A binder at this site had to match a surface where hydrophobic side chains lay among carboxylates and exposed backbone groups, covering the former while supplying polar partners for the latter. The target was a plasmid maintenance system killer protein from Bdellovibrionales, and the binder was a nanobody. All structures and binding changes here were computed, not measured.

Target sequence: MIKDFSNKLASDLYHKGSCKGLPRQYWLRAIHLLEVMDAVESFEELKRQGFPPSVRLHPLAGKRKGEWAIDIHKISGWRITFRFEQSEFVDVKVEDYH

Starting nanobody, numbered sequentially along the chain: QVQLVETGGGLVQPGGSLKLSCAASGSGFTEYTYGWYRQAPGKQRELVATMFRSGSTNSEDSVKGRFTISRDNAKNTVYLQMNSLKPEDTAVYYCNAKEQLPSGRRYWGQGTQVTVSS

In the starting model, CDR2 residue Phe52 lay against a target helix bearing His32, Glu35 and Val36, while CDR3 reached the target's Asp38 and N-terminal region. Framework residues added salt bridges to target Glu41 and Arg48. This design was the first reference, meaning the best design so far, from which each mutant was made and against which it was compared.

The first mutant was Ser56Lys + Lys98Asn. Binder Ser56 had only grazed target His32 and Glu35, whereas Lys98 had formed a salt bridge with target Asp38. Predicted binding was weaker, and no reliable pose emerged. Loss of the charge pair was a plausible cause, although the two edits could not be separated.

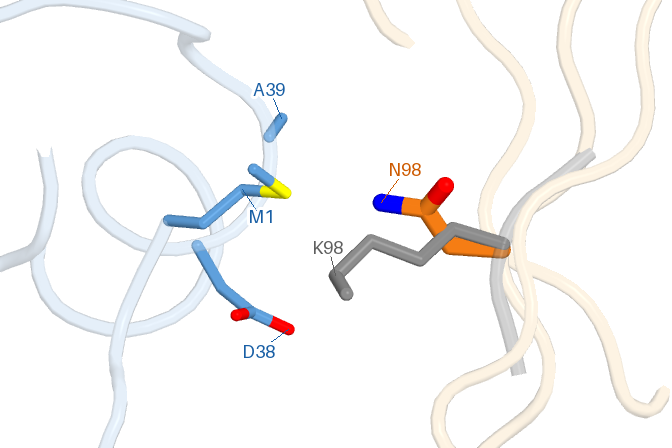
Lys98Asn laid onto the reference pose near target Met1, Asp38 and Ala39, with the old side chain gray, the new one orange and target residues blue. Only one of the repeated predictions is pictured each time, with dashes for its possible hydrogen bonds; some don't hold up in repeat predictions, and the text doesn't count them.

Thr50Trp + Phe52Ala changed two nearby CDR2 positions. Thr50 had made slight contact with target Ala39, and Phe52 had covered target His32, Glu35 and Val36. The mutant ranked about level with the reference and was not retained. Ala52 scarcely reached the helix, but Trp50 rested on target Glu35, Val36 and Ala39, so the new ring may have compensated for the missing one.

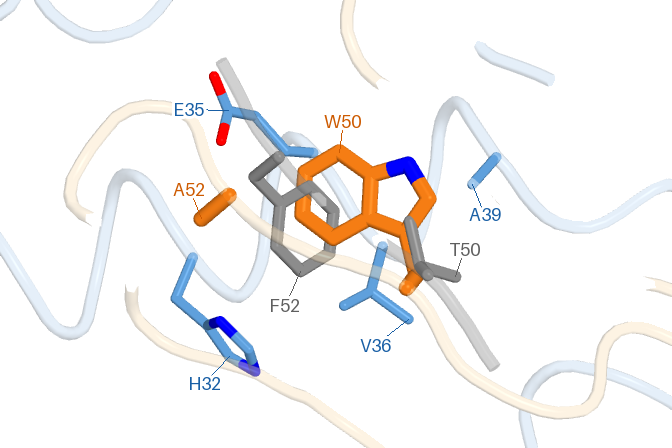
Thr50Trp + Phe52Ala beside target His32, Glu35, Val36 and Ala39.

Phe52Tyr added a hydroxyl to the ring lying on that target helix. It ranked lower, and its binding mode was uncertain. A partly buried hydroxyl needs both room and a hydrogen-bond partner, and this patch may have lacked one or the other.

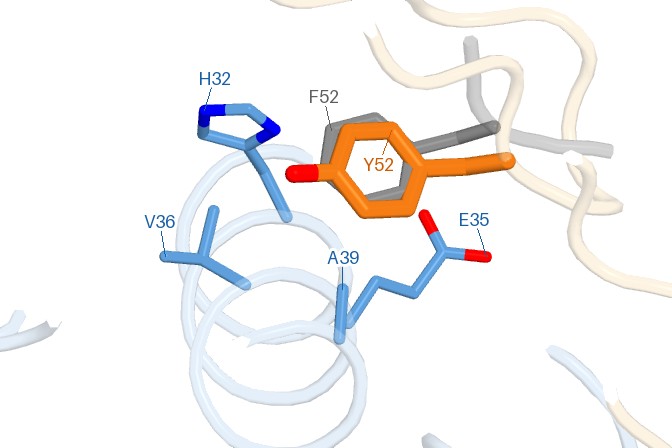
Phe52Tyr with target His32, Glu35, Val36 and Ala39.

Phe52Lys replaced the same ring, next to target Glu35, with a flexible, positively charged chain. The calculation disfavored it and could not place the nanobody with confidence. Any attraction to the glutamate apparently failed to repay the loss of a broad, flat contact.

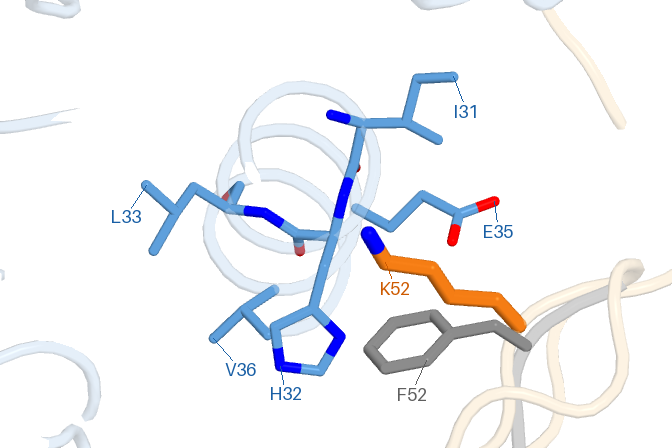
Phe52Lys laid onto the reference pose near target His32, Glu35 and Val36.

In CDR3, Arg106Tyr replaced a residue that had touched target Met1 and hydrogen-bonded to the backbone of target Asp38 and Ala39. The edit was predicted to destabilize the complex, and left no dependable pose. A guanidinium can donate to several carbonyls at once, which a phenol probably could not reproduce.

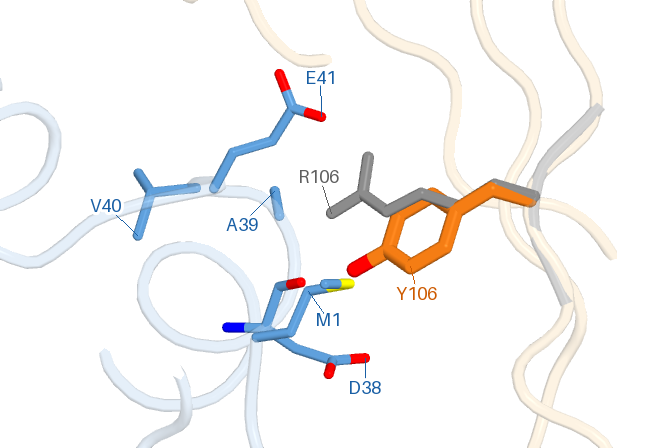
Arg106Tyr superimposed on the reference pose by target Met1, Asp38, Ala39 and Glu41.

Ser59His + Pro102Ser altered both CDR2 and CDR3. Ser59 had shared a backbone hydrogen bond with target Gly50, and Pro102 had just brushed target His15. Predicted binding was far stronger, and this mutant became the reference. His59 made little contact, but Ser102 paired its backbone with that of target Ile2 and hydrogen-bonded to target Glu88. Binder Gln100 and Leu101 gained bonds to target His15 and Asp38, respectively, although binder Arg53 lost its salt bridge to target Glu35. Replacing proline frees a backbone NH and may have let CDR3 settle, but neither edit was tested alone.

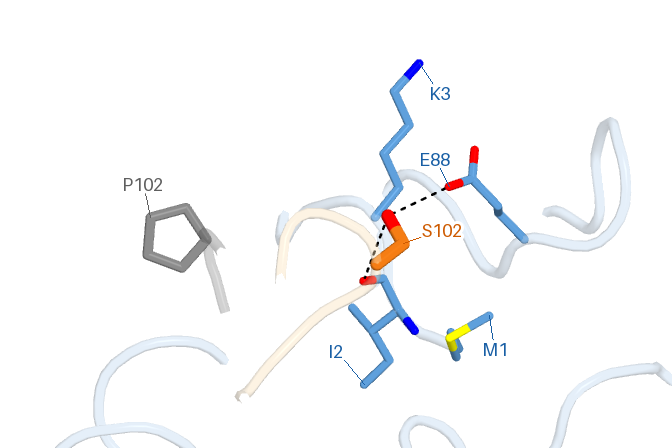
Pro102Ser near target Met1, Ile2, Lys3 and Glu88, with the old binder laid onto the new pose.

Lys98Asn was then made by itself, removing a lysine that lay against target Met1 and paired with target Asp38. The mutant ranked far lower and had no well-defined pose. Asparagine is shorter and neutral, so the result suggested a need for positive charge within reach of the aspartate.

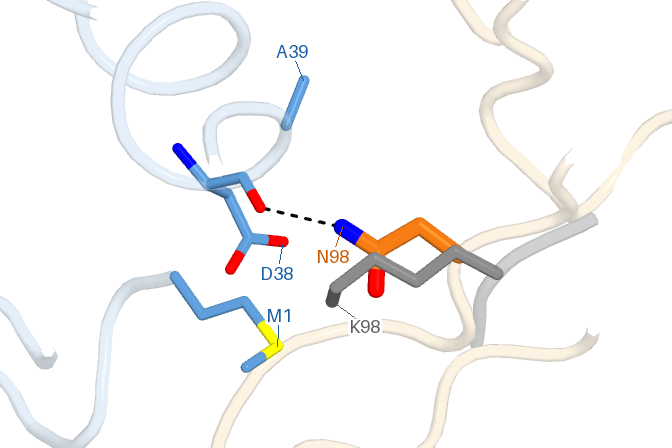
Lys98Asn with target Met1, Asp38 and Ala39.

Leu101Ser shortened a side chain nestled against target Ile2, Phe5 and Tyr14, at a position whose backbone bonded to target Asp38. Predicted binding was essentially unchanged, and the reference stood. Ser101 only skimmed target His15, and the pose shifted. Several CDR3 contacts disappeared, while binder Glu46 and Arg53 formed salt bridges with target Arg48 and Glu35, respectively, perhaps offsetting the loss.

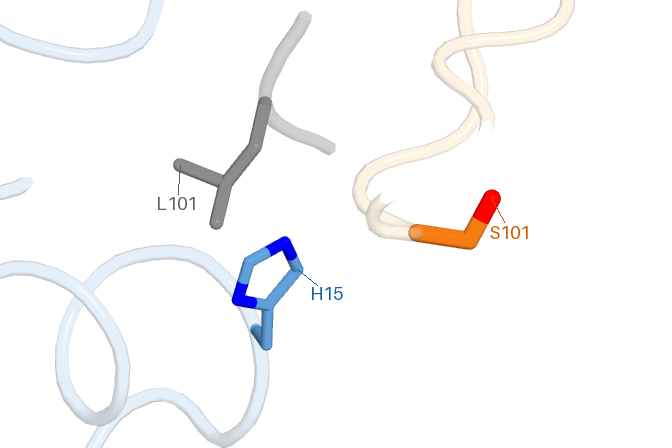
Leu101Ser near target His15, with the old binder laid onto the new pose.

Phe52Tyr + Leu101Gly edited both the ring on the target helix and the leucine against target Ile2, Phe5 and Tyr14. The modelled interface deteriorated. Tyr52 kept the helix contacts and reached target Ala39, while Gly101 retained only the backbone bond to target Asp38. Hydroxyl burial, lost hydrophobic contact or a looser loop could each have contributed.

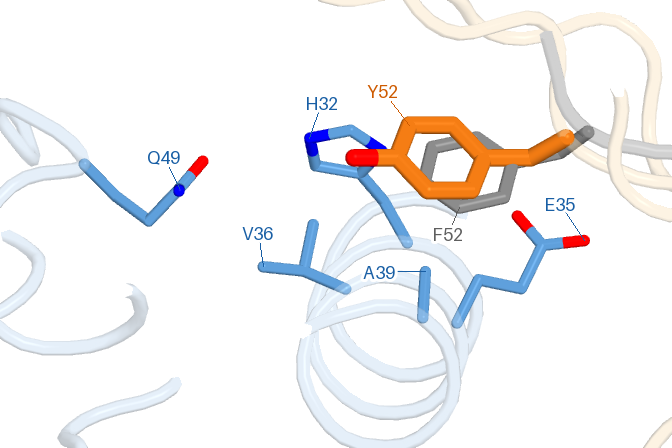
Phe52Tyr among target His32, Glu35, Val36, Ala39 and Gln49.

Thr57Val exchanged a hydroxyl for a methyl on a residue in marginal contact with target His32. It ranked higher and was carried forward. Val57 had no persistent target contact, but binder Arg53 gained a backbone hydrogen bond to target Glu35, and binder Lys98 bonded to the backbone of target Asp38. The effect was presumably indirect, perhaps through the shape of CDR2.

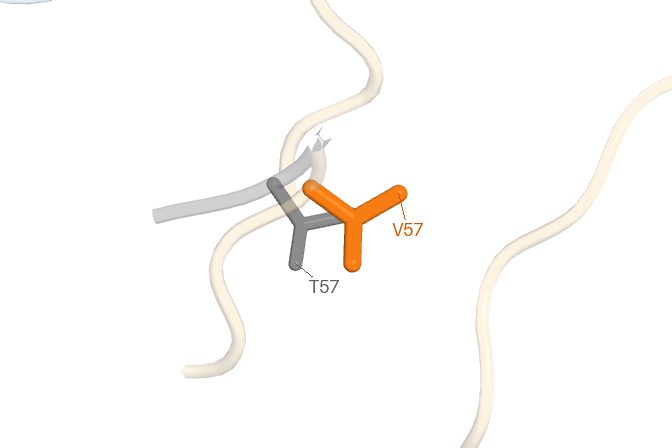
Thr57Val, with no target residue near enough to be drawn.

Asn58Leu + Ser102Tyr replaced two small polar residues. Asn58 had hydrogen-bonded to target Gln49, while Ser102 had touched target Met1 and bonded to target Ile2 and Glu88. The calculation strongly disfavored the pair and gave no trustworthy pose. Leucine's side chain cannot hydrogen-bond and tyrosine may have crowded the target's N-terminus, but their shares of the loss were unknown.

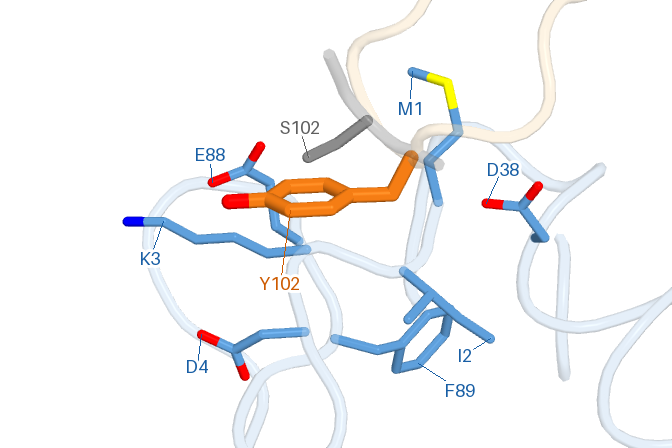
Ser102Tyr laid onto the reference pose near target Met1, Ile2, Lys3 and Glu88.

Leu101Gly, now alone, deleted the side chain facing target Ile2, Phe5 and Tyr14. Predicted binding was much weaker, with the pose unresolved. Since serine had been tolerated in an earlier reference, lost hydrophobic contact seemed an incomplete explanation. Glycine's extra backbone freedom may have disordered CDR3.

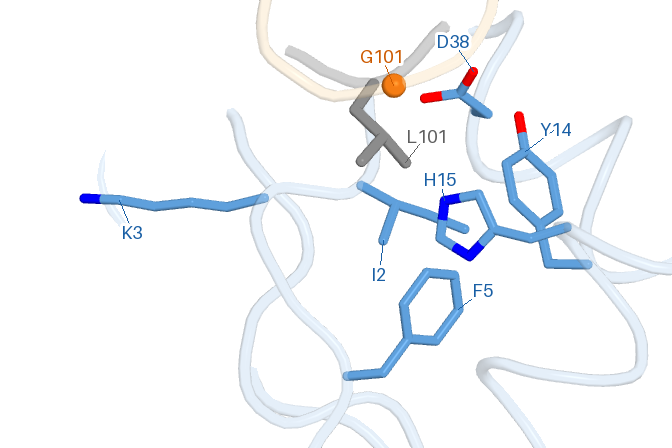
Leu101Gly with target Ile2, Phe5, Tyr14 and Asp38.

Ser102Arg put a long cation in place of the serine bonded to target Ile2 and Glu88. The mutant ranked lower. Arg102 formed no salt bridge with that glutamate and only grazed target Ile2 and Lys3. A compact hydrogen-bonding residue seemed to fit this spot better than a large one of complementary charge.

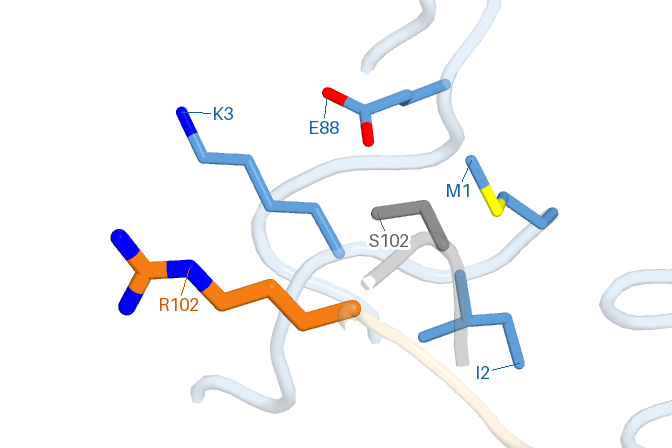
Ser102Arg beside target Met1, Ile2, Lys3 and Glu88.

Phe52Ile substituted a branched aliphatic side chain for the ring spanning target His32, Glu35 and Val36. This was predicted to destabilize the complex. Ile52 touched only target Glu35, and binder Arg53 and Ser54 lost their backbone bonds to that residue. The ring probably both covered the helix and positioned the adjoining loop.

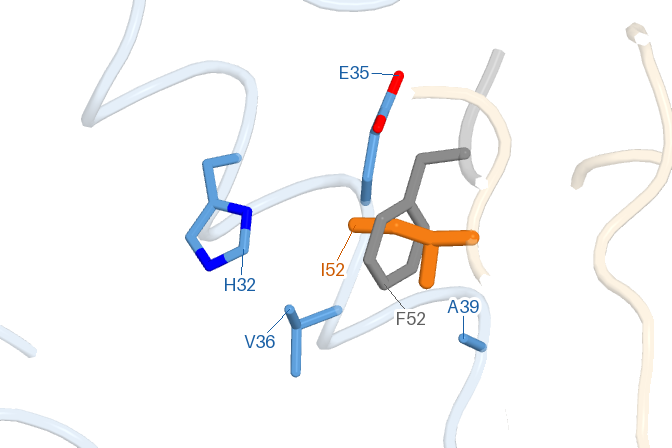
Phe52Ile against target His32, Glu35, Val36 and Ala39.

Ser54Phe placed an aromatic ring where serine had hydrogen-bonded to target Glu35 through both backbone and side chain. The modelled interface improved greatly, making this mutant the reference. Phe54 lay against target Lys16, Gly17 and Ile31, binder Arg53 regained its salt bridge with target Glu35, and binder Ser56 settled against target His32. Covering this additional surface likely outweighed the serine's polar bonds.

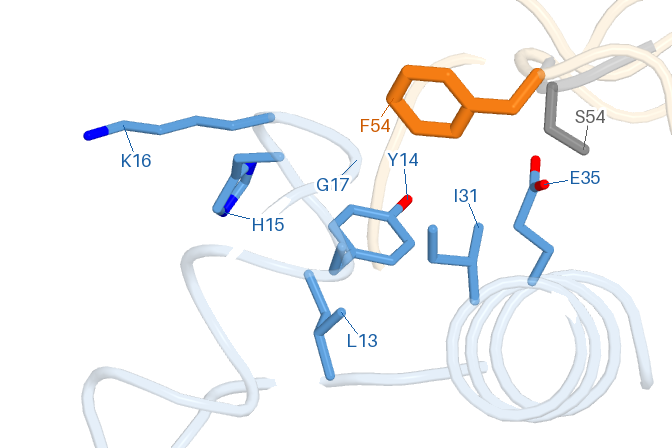
Ser54Phe with target Lys16, Gly17, Ile31 and Glu35.

Phe52Leu offered a different aliphatic shape in place of the ring on target His32, Glu35 and Val36. It ranked far lower. Leu52 touched the same residues and some framework contacts appeared, but binder Phe54, Ser56 and Ser102 lost packing against target Lys16, His32 and Met1, respectively. Leucine's own contacts did not explain so large a drop, which may have reflected poorer seating of both loops.

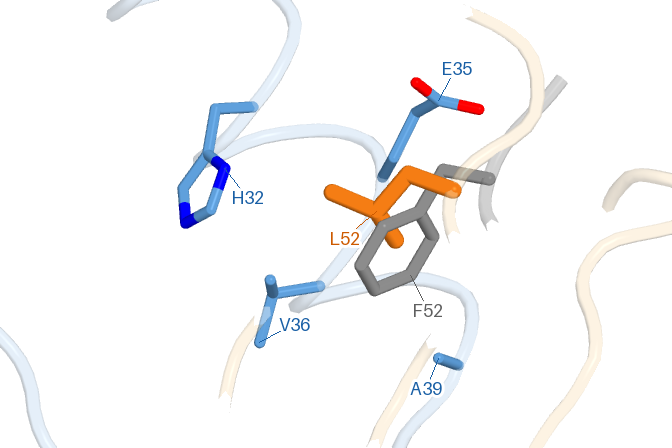
Phe52Leu beside target His32, Glu35, Val36 and Ala39.

Arg53Leu removed a side chain that had rested on target Tyr14, bonded to its backbone and paired with target Glu35. Predicted binding became far weaker. Leu53 kept only the backbone bond to that glutamate. Arginine's length and guanidinium apparently linked two parts of the target in a way that a shorter hydrocarbon could not.

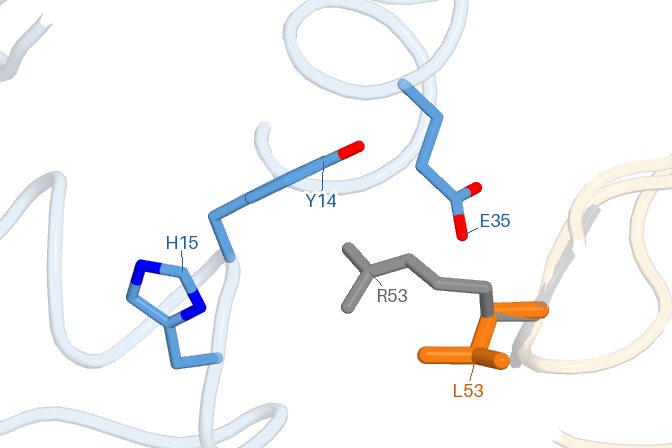
Arg53Leu with target Tyr14, His15 and Glu35.

Phe52Pro + Phe54Met replaced both CDR2 rings, one on the target helix and the other on target Lys16, Gly17 and Ile31. The modelled interface deteriorated sharply. In a shifted pose, Pro52 touched only target Glu35 and Met54 only target Lys16, while binder Arg53 lost its packing against target Tyr14. Reduced coverage and proline's backbone constraint were plausible causes, though the edits were not separated.

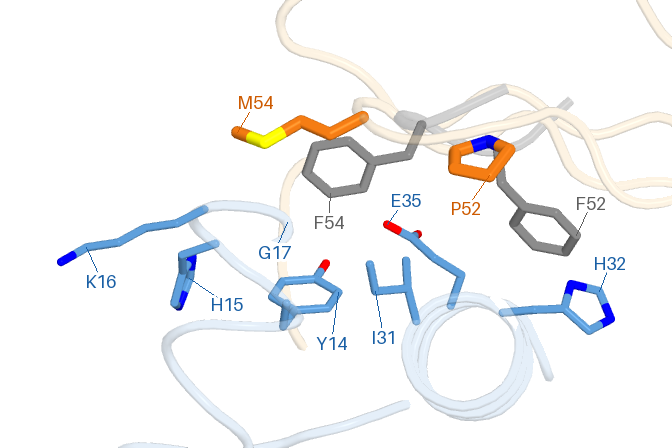
Phe52Pro + Phe54Met near target Tyr14, Lys16, Gly17, Ile31, His32 and Glu35.

The best design overall carried Ser54Phe + Thr57Val + Ser59His + Pro102Ser. It ranked far higher than the starting nanobody, and its interface was predicted with confidence.

Final sequence: QVQLVETGGGLVQPGGSLKLSCAASGSGFTEYTYGWYRQAPGKQRELVATMFRFGSVNHEDSVKGRFTISRDNAKNTVYLQMNSLKPEDTAVYYCNAKEQLSSGRRYWGQGTQVTVSS

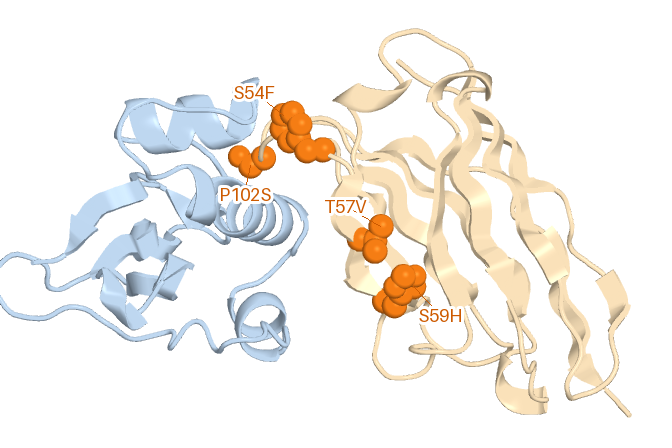
The final complex, with the target pale blue, the binder pale orange and side chains that differ from the start as orange spheres.

Taken together, the predictions favored a CDR2 with two aromatic rings flanking an arginine. Phe52 covered target His32, Glu35 and Val36, Arg53 linked target Tyr14 and Glu35, and Phe54 extended onto target Lys16, Gly17 and Ile31. Valine was preferred to threonine at binder position 57, despite making no steady contact. In CDR3, the calculation favored lysine at 98 opposite target Asp38, and a small polar residue at 102 able to bond to target Glu88 and the backbone of target Ile2. Arginine was preferred to tyrosine at 106, where it finally engaged target Ala39 and Glu41, while position 101 accepted leucine or serine.

The predictions argued against glycine at binder position 101, bulky residues at 102, and the neutral replacements tried at 53, 98 and 106. They also disfavored every single substitution tried for Phe52, whose removal was tolerated only when a tryptophan at binder position 50 covered much of the same target helix.